# Refining a minibinder against a GNAT acetyltransferase

The target was a GNAT family acetyltransferase from Alteromonadales.

Target sequence: MLKPISLESELIKLEPITMAHLSDFYNAGNFAEVWRYMQSNPCENIEITRTWISGMIDEMDTGSQIAFVIINKQSNKIVGSTRLFRVNEVDRALEIGHTFISPEFQRSHVNSHAKYLLLEYVFETLAFTRVEICTHEDNLQSRHAIARIGGQFEGILRKNRRAKDGRYRNTALFSIINDEWSQVKANLLKTGQSKEVFSYV

Starting binder sequence: MTPAQEMENLQYLERLLERELPEAEQDPKAPFSAEQIRKMLEITRQMQAGLRQGQSAMGALSPEQQRFFRGFLKELKKLFN

The predicted pose of the binder on its target:
Amino acid sequence: MLKPISLESELIKLEPITMAHLSDFYNAGNFAEVWRYMQSNPCENIEITRTWISGMIDEMDTGSQIAFVIINKQSNKIVGSTRLFRVNEVDRALEIGHTFISPEFQRSHVNSHAKYLLLEYVFETLAFTRVEICTHEDNLQSRHAIARIGGQFEGILRKNRRAKDGRYRNTALFSIINDEWSQVKANLLKTGQSKEVFSYV
Amino acid sequence: MTPAQEMENLQYLERLLERELPEAEQDPKAPFSAEQIRKMLEITRQMQAGLRQGQSAMGALSPEQQRFFRGFLKELKKLFN
Repeated sequence: MLKPISLESELIKLEPITMAHLSDFYNAGNFAEVWRYMQSNPCENIEITRTWISGMIDEMDTGSQIAFVIINKQSNKIVGSTRLFRVNEVDRALEIGHTFISPEFQRSHVNSHAKYLLLEYVFETLAFTRVEICTHEDNLQSRHAIARIGGQFEGILRKNRRAKDGRYRNTALFSIINDEWSQVKANLLKTGQSKEVFSYV
Repeated sequence: MTPAQEMENLQYLERLLERELPEAEQDPKAPFSAEQIRKMLEITRQMQAGLRQGQSAMGALSPEQQRFFRGFLKELKKLFN
């Protein structure tokens, strides 16, 4: 049973979502492009957002998830959201997902800091054995990002999600296990040094 | 960029490509094909060898390899967030 907790790095804070976050969450996610590969856009209008946040709070109250807002510490504004969910306490496994980052911050270190904080908490504090990270099979950016940190591709889940338009879609499944966490942690700490590889173009 | 910094960047690229190769071998919808990744691994390793011998990294490559390397990096850059 997961209990809400806040996590913090030098760049960001992860705070459990509350209804006080409604306006900032809506503003952070009110960009259609961040929801392109998601089942729905909860920021189409603020009343949809309110219902979405209410649902996340209800799930957190059961202990089945932790839904976070991602706060940029410099601006004190919400810049995204992410979750720990699909928790299996017997098997000590869960999923990190439902992640969006506002477009302005997609070229920053926000996502890598968020993954670091969540994976560190899950593996070191909660002592889980397995973390799953999933994305739409066609979301090449996300597949690359997951593999880049050390996520291991396990396969394509066929027709496991139903899109808003009623069509079924496939999901690329990646995982990280506790044996691999030390290497993944090292990879995450080094990601800021990699951008110079593009100096050739 | 100093030769040492350039070597670190090439080593980072090599490790990234090695992490992505298994996915590409399993799934044709992976961001890059296994063939593309293997060719980039060859090129990246050749560049490192050139640096160790005192050459420029790009100078260690044929014009065709340089075009492939730059093209791959342009596509890779689109995937970084």

All structures and binding effects described here were computed, and none was measured.

## Helix 1 and the loops

Round 1 changed binder glutamate 23 to leucine and phenylalanine 80 to threonine. Glu23, in helix 1, had formed a salt bridge with target Arg143 and touched Phe153 and Phe174; Phe80, in the tail, had rested against target His144, Arg148 and Phe198. Predicted affinity fell sharply, and the starting design remained the reference. No reliable complex emerged, perhaps because a charge pair and a large hydrophobic group were removed together.

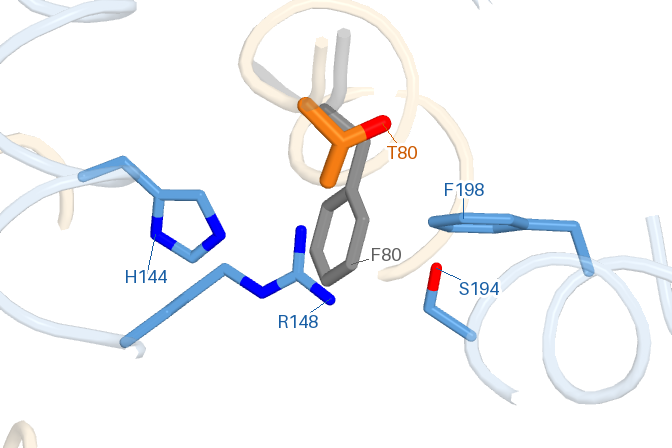
Phenylalanine 80 to threonine, with the old side chain gray, the new one orange, and target His144, Arg148, Ser194 and Phe198 blue. In every panel, a dashed line is a polar contact in that particular model; the discussion ignores those that don't recur across predictions.

Round 2 changed glutamate 20 to leucine in helix 1, where the glutamate had hydrogen-bonded to target His144 and touched Ala147. The modelled interface improved, and this design became the reference. Leu20 lay against both residues, suggesting that this patch suited a nonpolar side chain better than a partly buried charge.

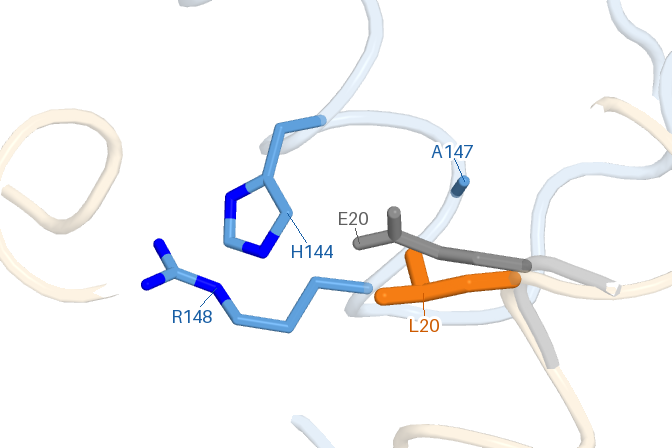
Glutamate 20 to leucine, beside target His144, Ala147 and Arg148.

Round 3 changed leucine 16 to glutamine, one helical turn away, where the leucine had leaned on target Arg148. Predicted binding was greatly reduced. Gln16 kept that contact and added a hydrogen bond to the arginine's backbone, but binder Leu20 lost target Ala147. The new bond probably could not repay the cost of burying a polar amide.

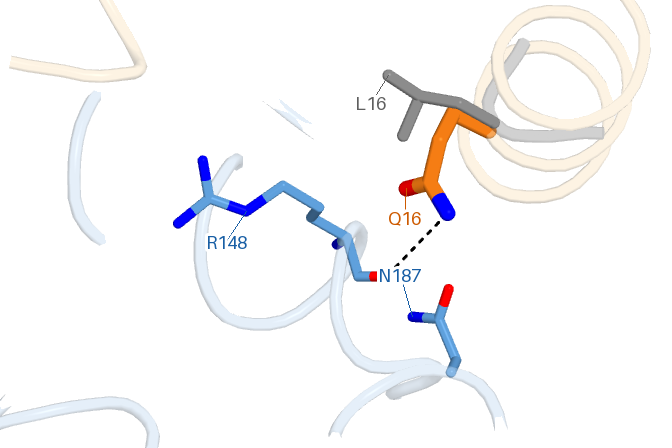
Leucine 16 to glutamine, near target Arg148 and Asn187.

Round 4 changed aspartate 27 to threonine and proline 31 to leucine in the loop after helix 1. Asp27 had formed a salt bridge with target Arg143 and touched Phe153 and Ile156, while Pro31 had met target Leu140. The modelled interface deteriorated markedly. Both new residues only grazed the target, so the lost salt bridge, a looser loop, or both may have been responsible.

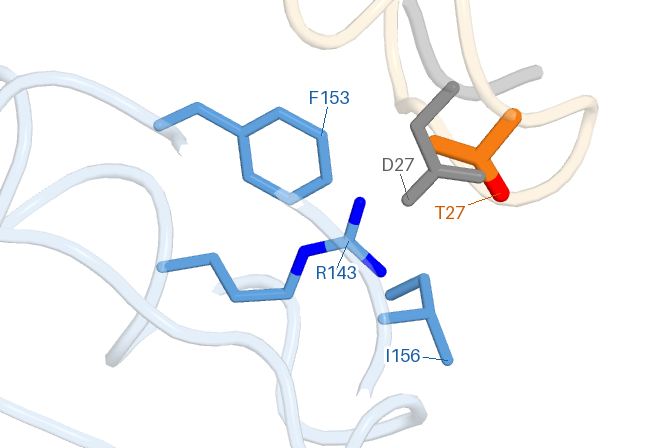
Aspartate 27 to threonine, with target Arg143, Phe153 and Ile156.

## Around target Tyr200 and Phe198

Round 5 changed glutamate 6 to glutamine in helix 1 and phenylalanine 69 to valine in helix 3. Both original residues had touched target Tyr200, and Glu6 had also hydrogen-bonded to it. The variant was expected to be a weaker binder. Gln6 merely brushed the tyrosine and Val69 had no lasting target contact, which probably left the ring less well enclosed.

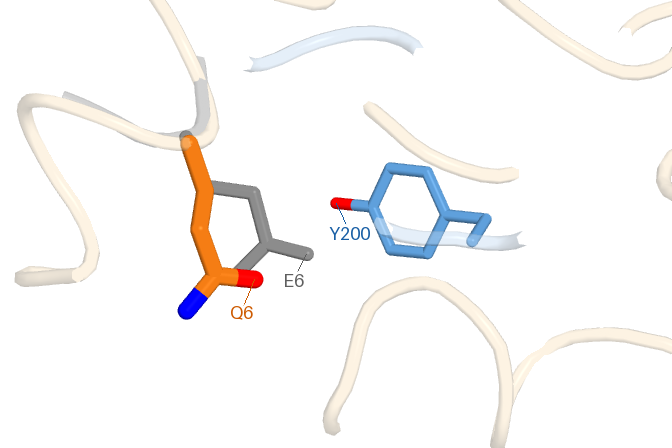
Glutamate 6 to glutamine, beside target Tyr200.

Round 6 changed leucine 10 to isoleucine, at another helix 1 contact with target Tyr200. Predicted binding was essentially unchanged, and the reference was kept. Ile10 still met the ring, so a similar hydrophobic group apparently sufficed, despite some lost contacts elsewhere.

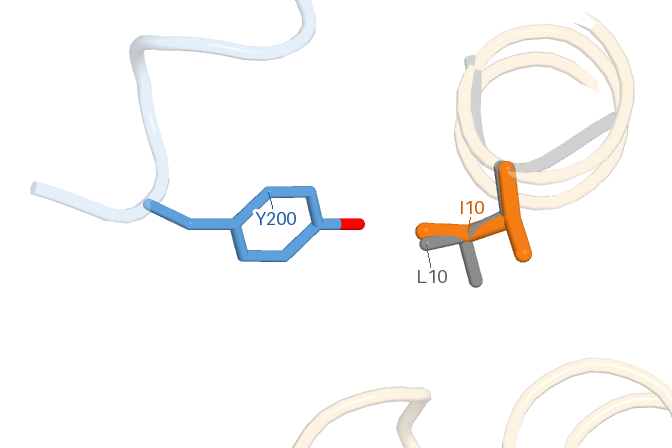
Leucine 10 to isoleucine, beside target Tyr200.

Round 7 changed aspartate 27 to glutamate and phenylalanine 80 to isoleucine. Asp27 had paired with target Arg143, and Phe80 had lain among target His144, Arg148, Ser194 and Phe198. The predicted effect was strongly negative, and the binder could not be placed reliably. Since charge was conserved, the longer acid or the beta-branched isoleucine may have fitted poorly, but their effects could not be separated.

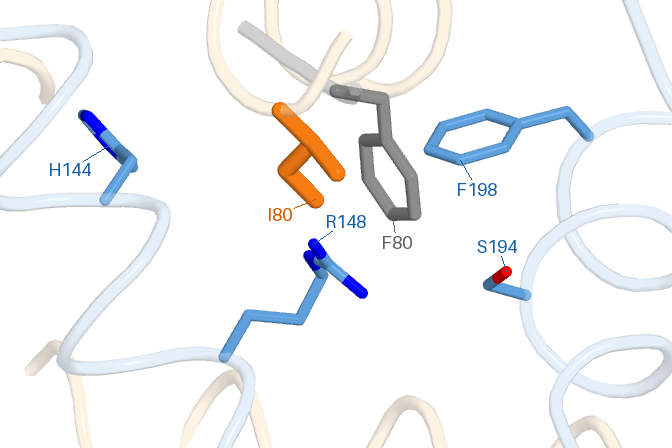
Phenylalanine 80 to isoleucine, among target His144, Arg148, Ser194 and Phe198.

Round 8 changed only phenylalanine 80 to leucine, at that same tail site. Predicted affinity held about level, and the substitution was not adopted in this round. Leu80 retained only target Phe198, while binder Lys78 and Leu79 gained contacts with target Gln141 that may have compensated. The aromatic ring appeared dispensable.

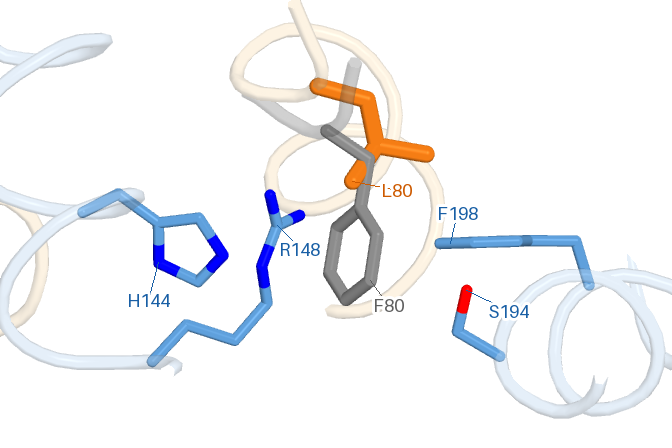
Phenylalanine 80 to leucine, among target His144, Arg148, Ser194 and Phe198.

Round 9 changed methionine 47 to phenylalanine, where helix 2 touched target Tyr200. The predicted effect was roughly neutral, so methionine stayed. Phe47 kept the contact, with no evident benefit from being aromatic.

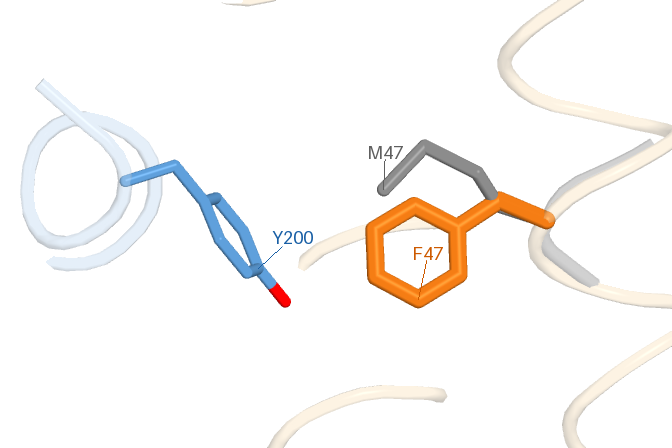
Methionine 47 to phenylalanine, next to target Tyr200.

## Along helices 1 and 3 and their adjoining loops

Round 10 changed tyrosine 12 to glutamine, lysine 29 to glutamate, leucine 79 to tyrosine and phenylalanine 80 to leucine. Tyr12 had touched target Gln193, Ser194 and Val197, and Lys29 had formed salt bridges with target Glu137 and Asp138. Leu79 had met target Leu140 and His144, beside the Phe80 site. Predicted affinity fell steeply, and no dependable binding arrangement was found. Repulsion between Glu29 and the target's acids was one plausible cause, although only Leu80 had been tested alone.

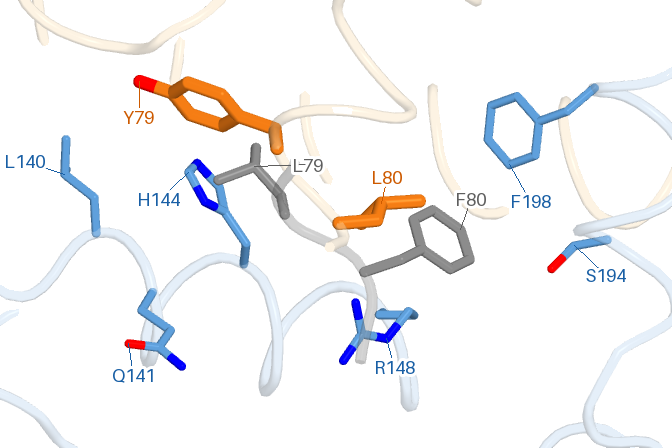
Phenylalanine 80 to leucine and leucine 79 to tyrosine, with target Leu140, Gln141, His144 and Phe198.

Round 11 changed glutamine 5 to lysine, glutamine 26 to arginine, lysine 77 to arginine and phenylalanine 80 to leucine. Gln5 had lacked a stable partner, Gln26 had touched target Phe153, and Lys77 and Phe80 had shared target Phe198. Predicted binding was improved, and all four substitutions entered the reference. Arg26 lay along target Phe153 and Glu154 and hydrogen-bonded to their backbones, Lys5 just reached target Glu196, and Arg77 and Leu80 stayed on Phe198. The bonds from Arg26 offered a likely explanation, though no variant isolated them.

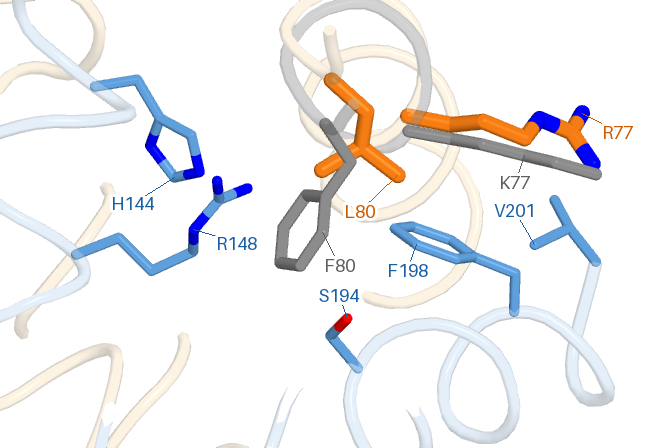
Phenylalanine 80 to leucine and lysine 77 to arginine, with target His144, Arg148, Phe198 and Val201.

Round 12 changed leucine 13 to valine and phenylalanine 69 to leucine. Leu13 had skimmed target Val197, and Phe69 had rested on target Tyr200. The modelled interface deteriorated. Both replacements contacted those same partners, but binder Tyr12 lost target Gln193 and Ser194, and binder Arg19 no longer lay against target Arg148. The smaller side chains may have altered how helix 1 sat.

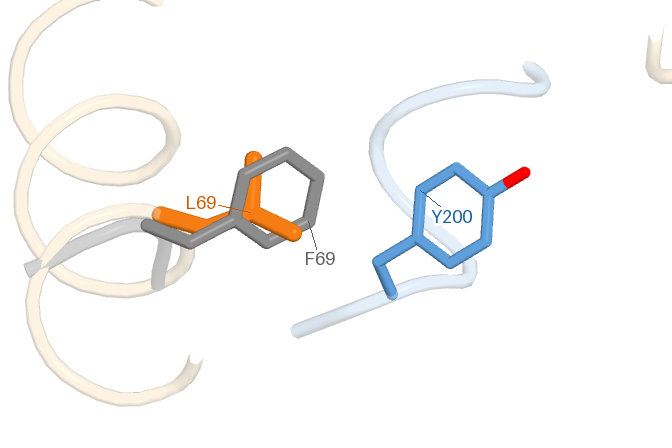
Phenylalanine 69 to leucine, beside target Tyr200.

Round 13 changed glutamate 23 to arginine, replacing the acid that had paired with target Arg143 beside Phe153 and Phe174. This design was expected to be a much weaker binder. Its position on the target became uncertain, probably because a positive charge now faced Arg143.

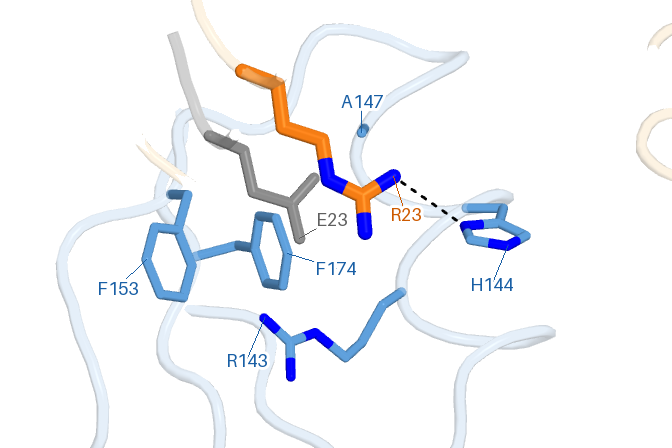
Glutamate 23 to arginine, near target Arg143, Phe153 and Phe174.

Round 14 changed tyrosine 12 to glutamate, arginine 26 to glutamine, lysine 29 to glutamine and lysine 74 to arginine. Tyr12 had touched target Lys190, Gln193 and Ser194, and Arg26 had bonded to the target backbone. Lys29 had paired with target Glu137 and Asp138, and Lys74 had met target Val201. Predicted binding was severely reduced, leaving no trustworthy complex to inspect. Lost salt bridges and hydrogen bonds may have contributed, but no single substitution could be blamed.

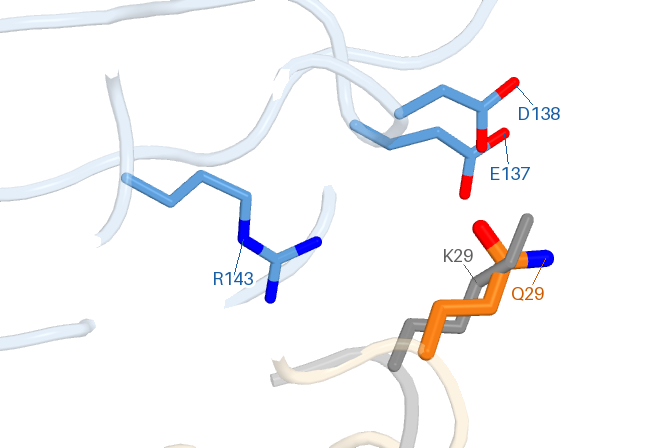
Lysine 29 to glutamine, near target Glu137, Asp138 and Arg143.

Round 15 changed leucine 76 to valine in helix 3 and asparagine 81 to aspartate at the C-terminus. Leu76 had contacted target His144 and Phe198; Asn81 had lightly brushed target Gln106, Arg107, Gln141 and Ala145. Predicted affinity rose, and both substitutions joined the reference. Val76 kept only Phe198. Asp81 formed a salt bridge with target Arg148, a hydrogen bond to Asn111 and a backbone-to-backbone bond with Arg107, while resting on Gln141 and Ala145. This anchoring plausibly explained the gain, although the smaller valine may also have helped.

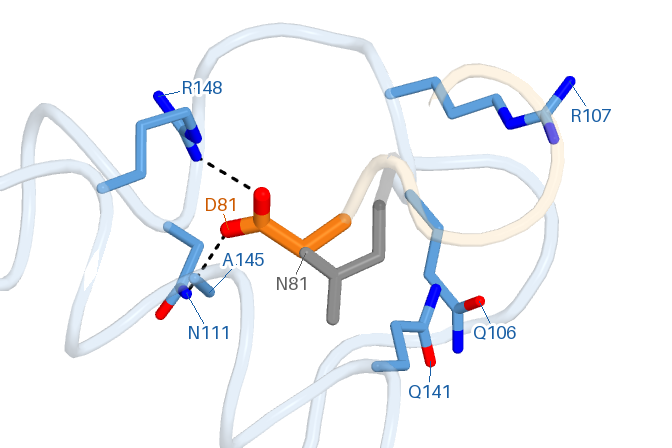
Asparagine 81 to aspartate, among target Arg107, Asn111, Gln141, Ala145 and Arg148.

## The target's Tyr200 and Arg143 patches

Round 16 changed phenylalanine 69 to tryptophan, where helix 3 met target Tyr200. The predicted effect was large and negative. Trp69 still touched the tyrosine, so that contact did not explain the result. Helix 1 contacts shifted, with binder Arg19 losing its hydrogen bond to target Asn187, which suggested that the bulkier ring disturbed the wider fit.

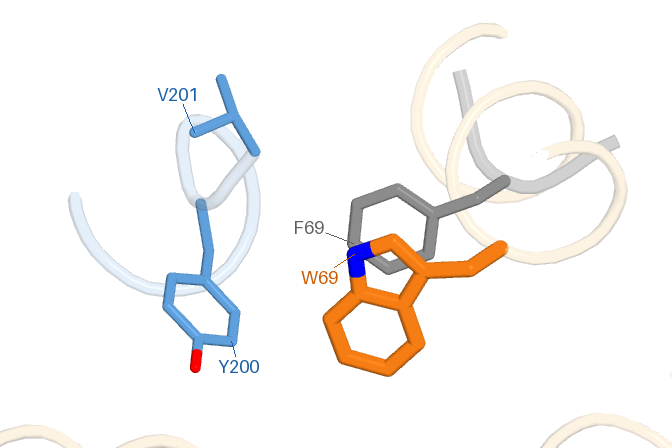
Phenylalanine 69 to tryptophan, beside target Tyr200 and Val201.

Round 17 changed glutamate 23 to glutamine and proline 31 to aspartate. Glu23 had paired with target Arg143, and Pro31 had nestled against target Leu140, Arg143 and His144. Predicted affinity fell far below that of the reference, and no convincing placement remained. Neutralizing the acid, replacing a rigid nonpolar loop residue, or both could have accounted for this.

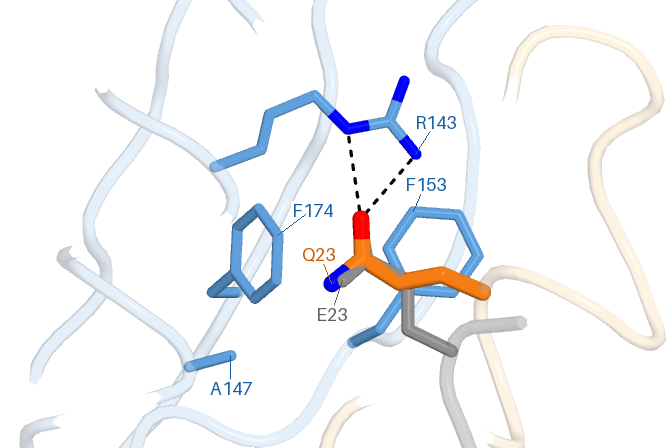
Glutamate 23 to glutamine, near target Arg143, Ala147, Phe153 and Phe174.

## The whole interface

The best design came from round 15 and carried Lys5, Leu20, Arg26, Val76, Arg77, Leu80 and Asp81. Its interface was modelled with confidence, and it was expected to be a much stronger binder than the starting design.

Final binder sequence: MTPAKEMENLQYLERLLERLLPEAERDPKAPFSAEQIRKMLEITRQMQAGLRQGQSAMGALSPEQQRFFRGFLKEVRKLLD

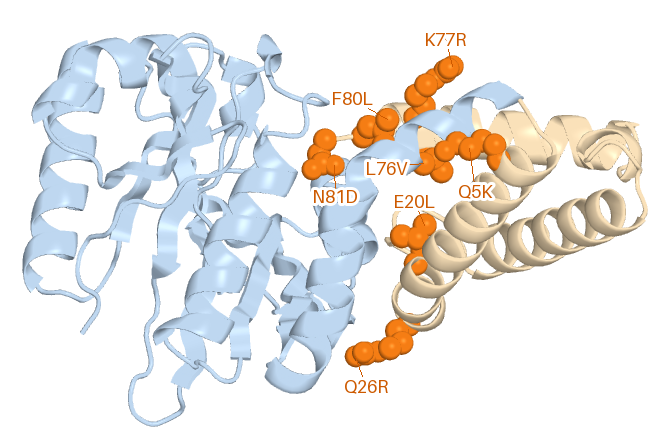
The final complex, with the target pale blue, the binder pale orange, and side chains that differ from the start as orange spheres.

The predictions favored a binder with complementary charges: Glu23 and Asp27 facing target Arg143, Lys29 facing target Glu137 and Asp138, and Asp81 facing target Arg148. They also favored leucines at binder positions 16 and 20, against target His144, Ala147 and Arg148. Single substitutions supported the preferences at 16, 20 and 23; those at 27, 29 and 81, like those for binder Tyr12, Arg26 and Pro31, rested on combined changes.

Around target Tyr200 and Phe198, the predictions favored hydrophobic side chains of suitable size, with a hydrogen bond from binder Glu6. Phenylalanine fared best at binder position 69, whereas isoleucine at 10, phenylalanine at 47 and leucine at 80 were tolerated alternatives. The clearest things to avoid were a positive charge at 23, a polar amide at 16 and an oversized ring at 69.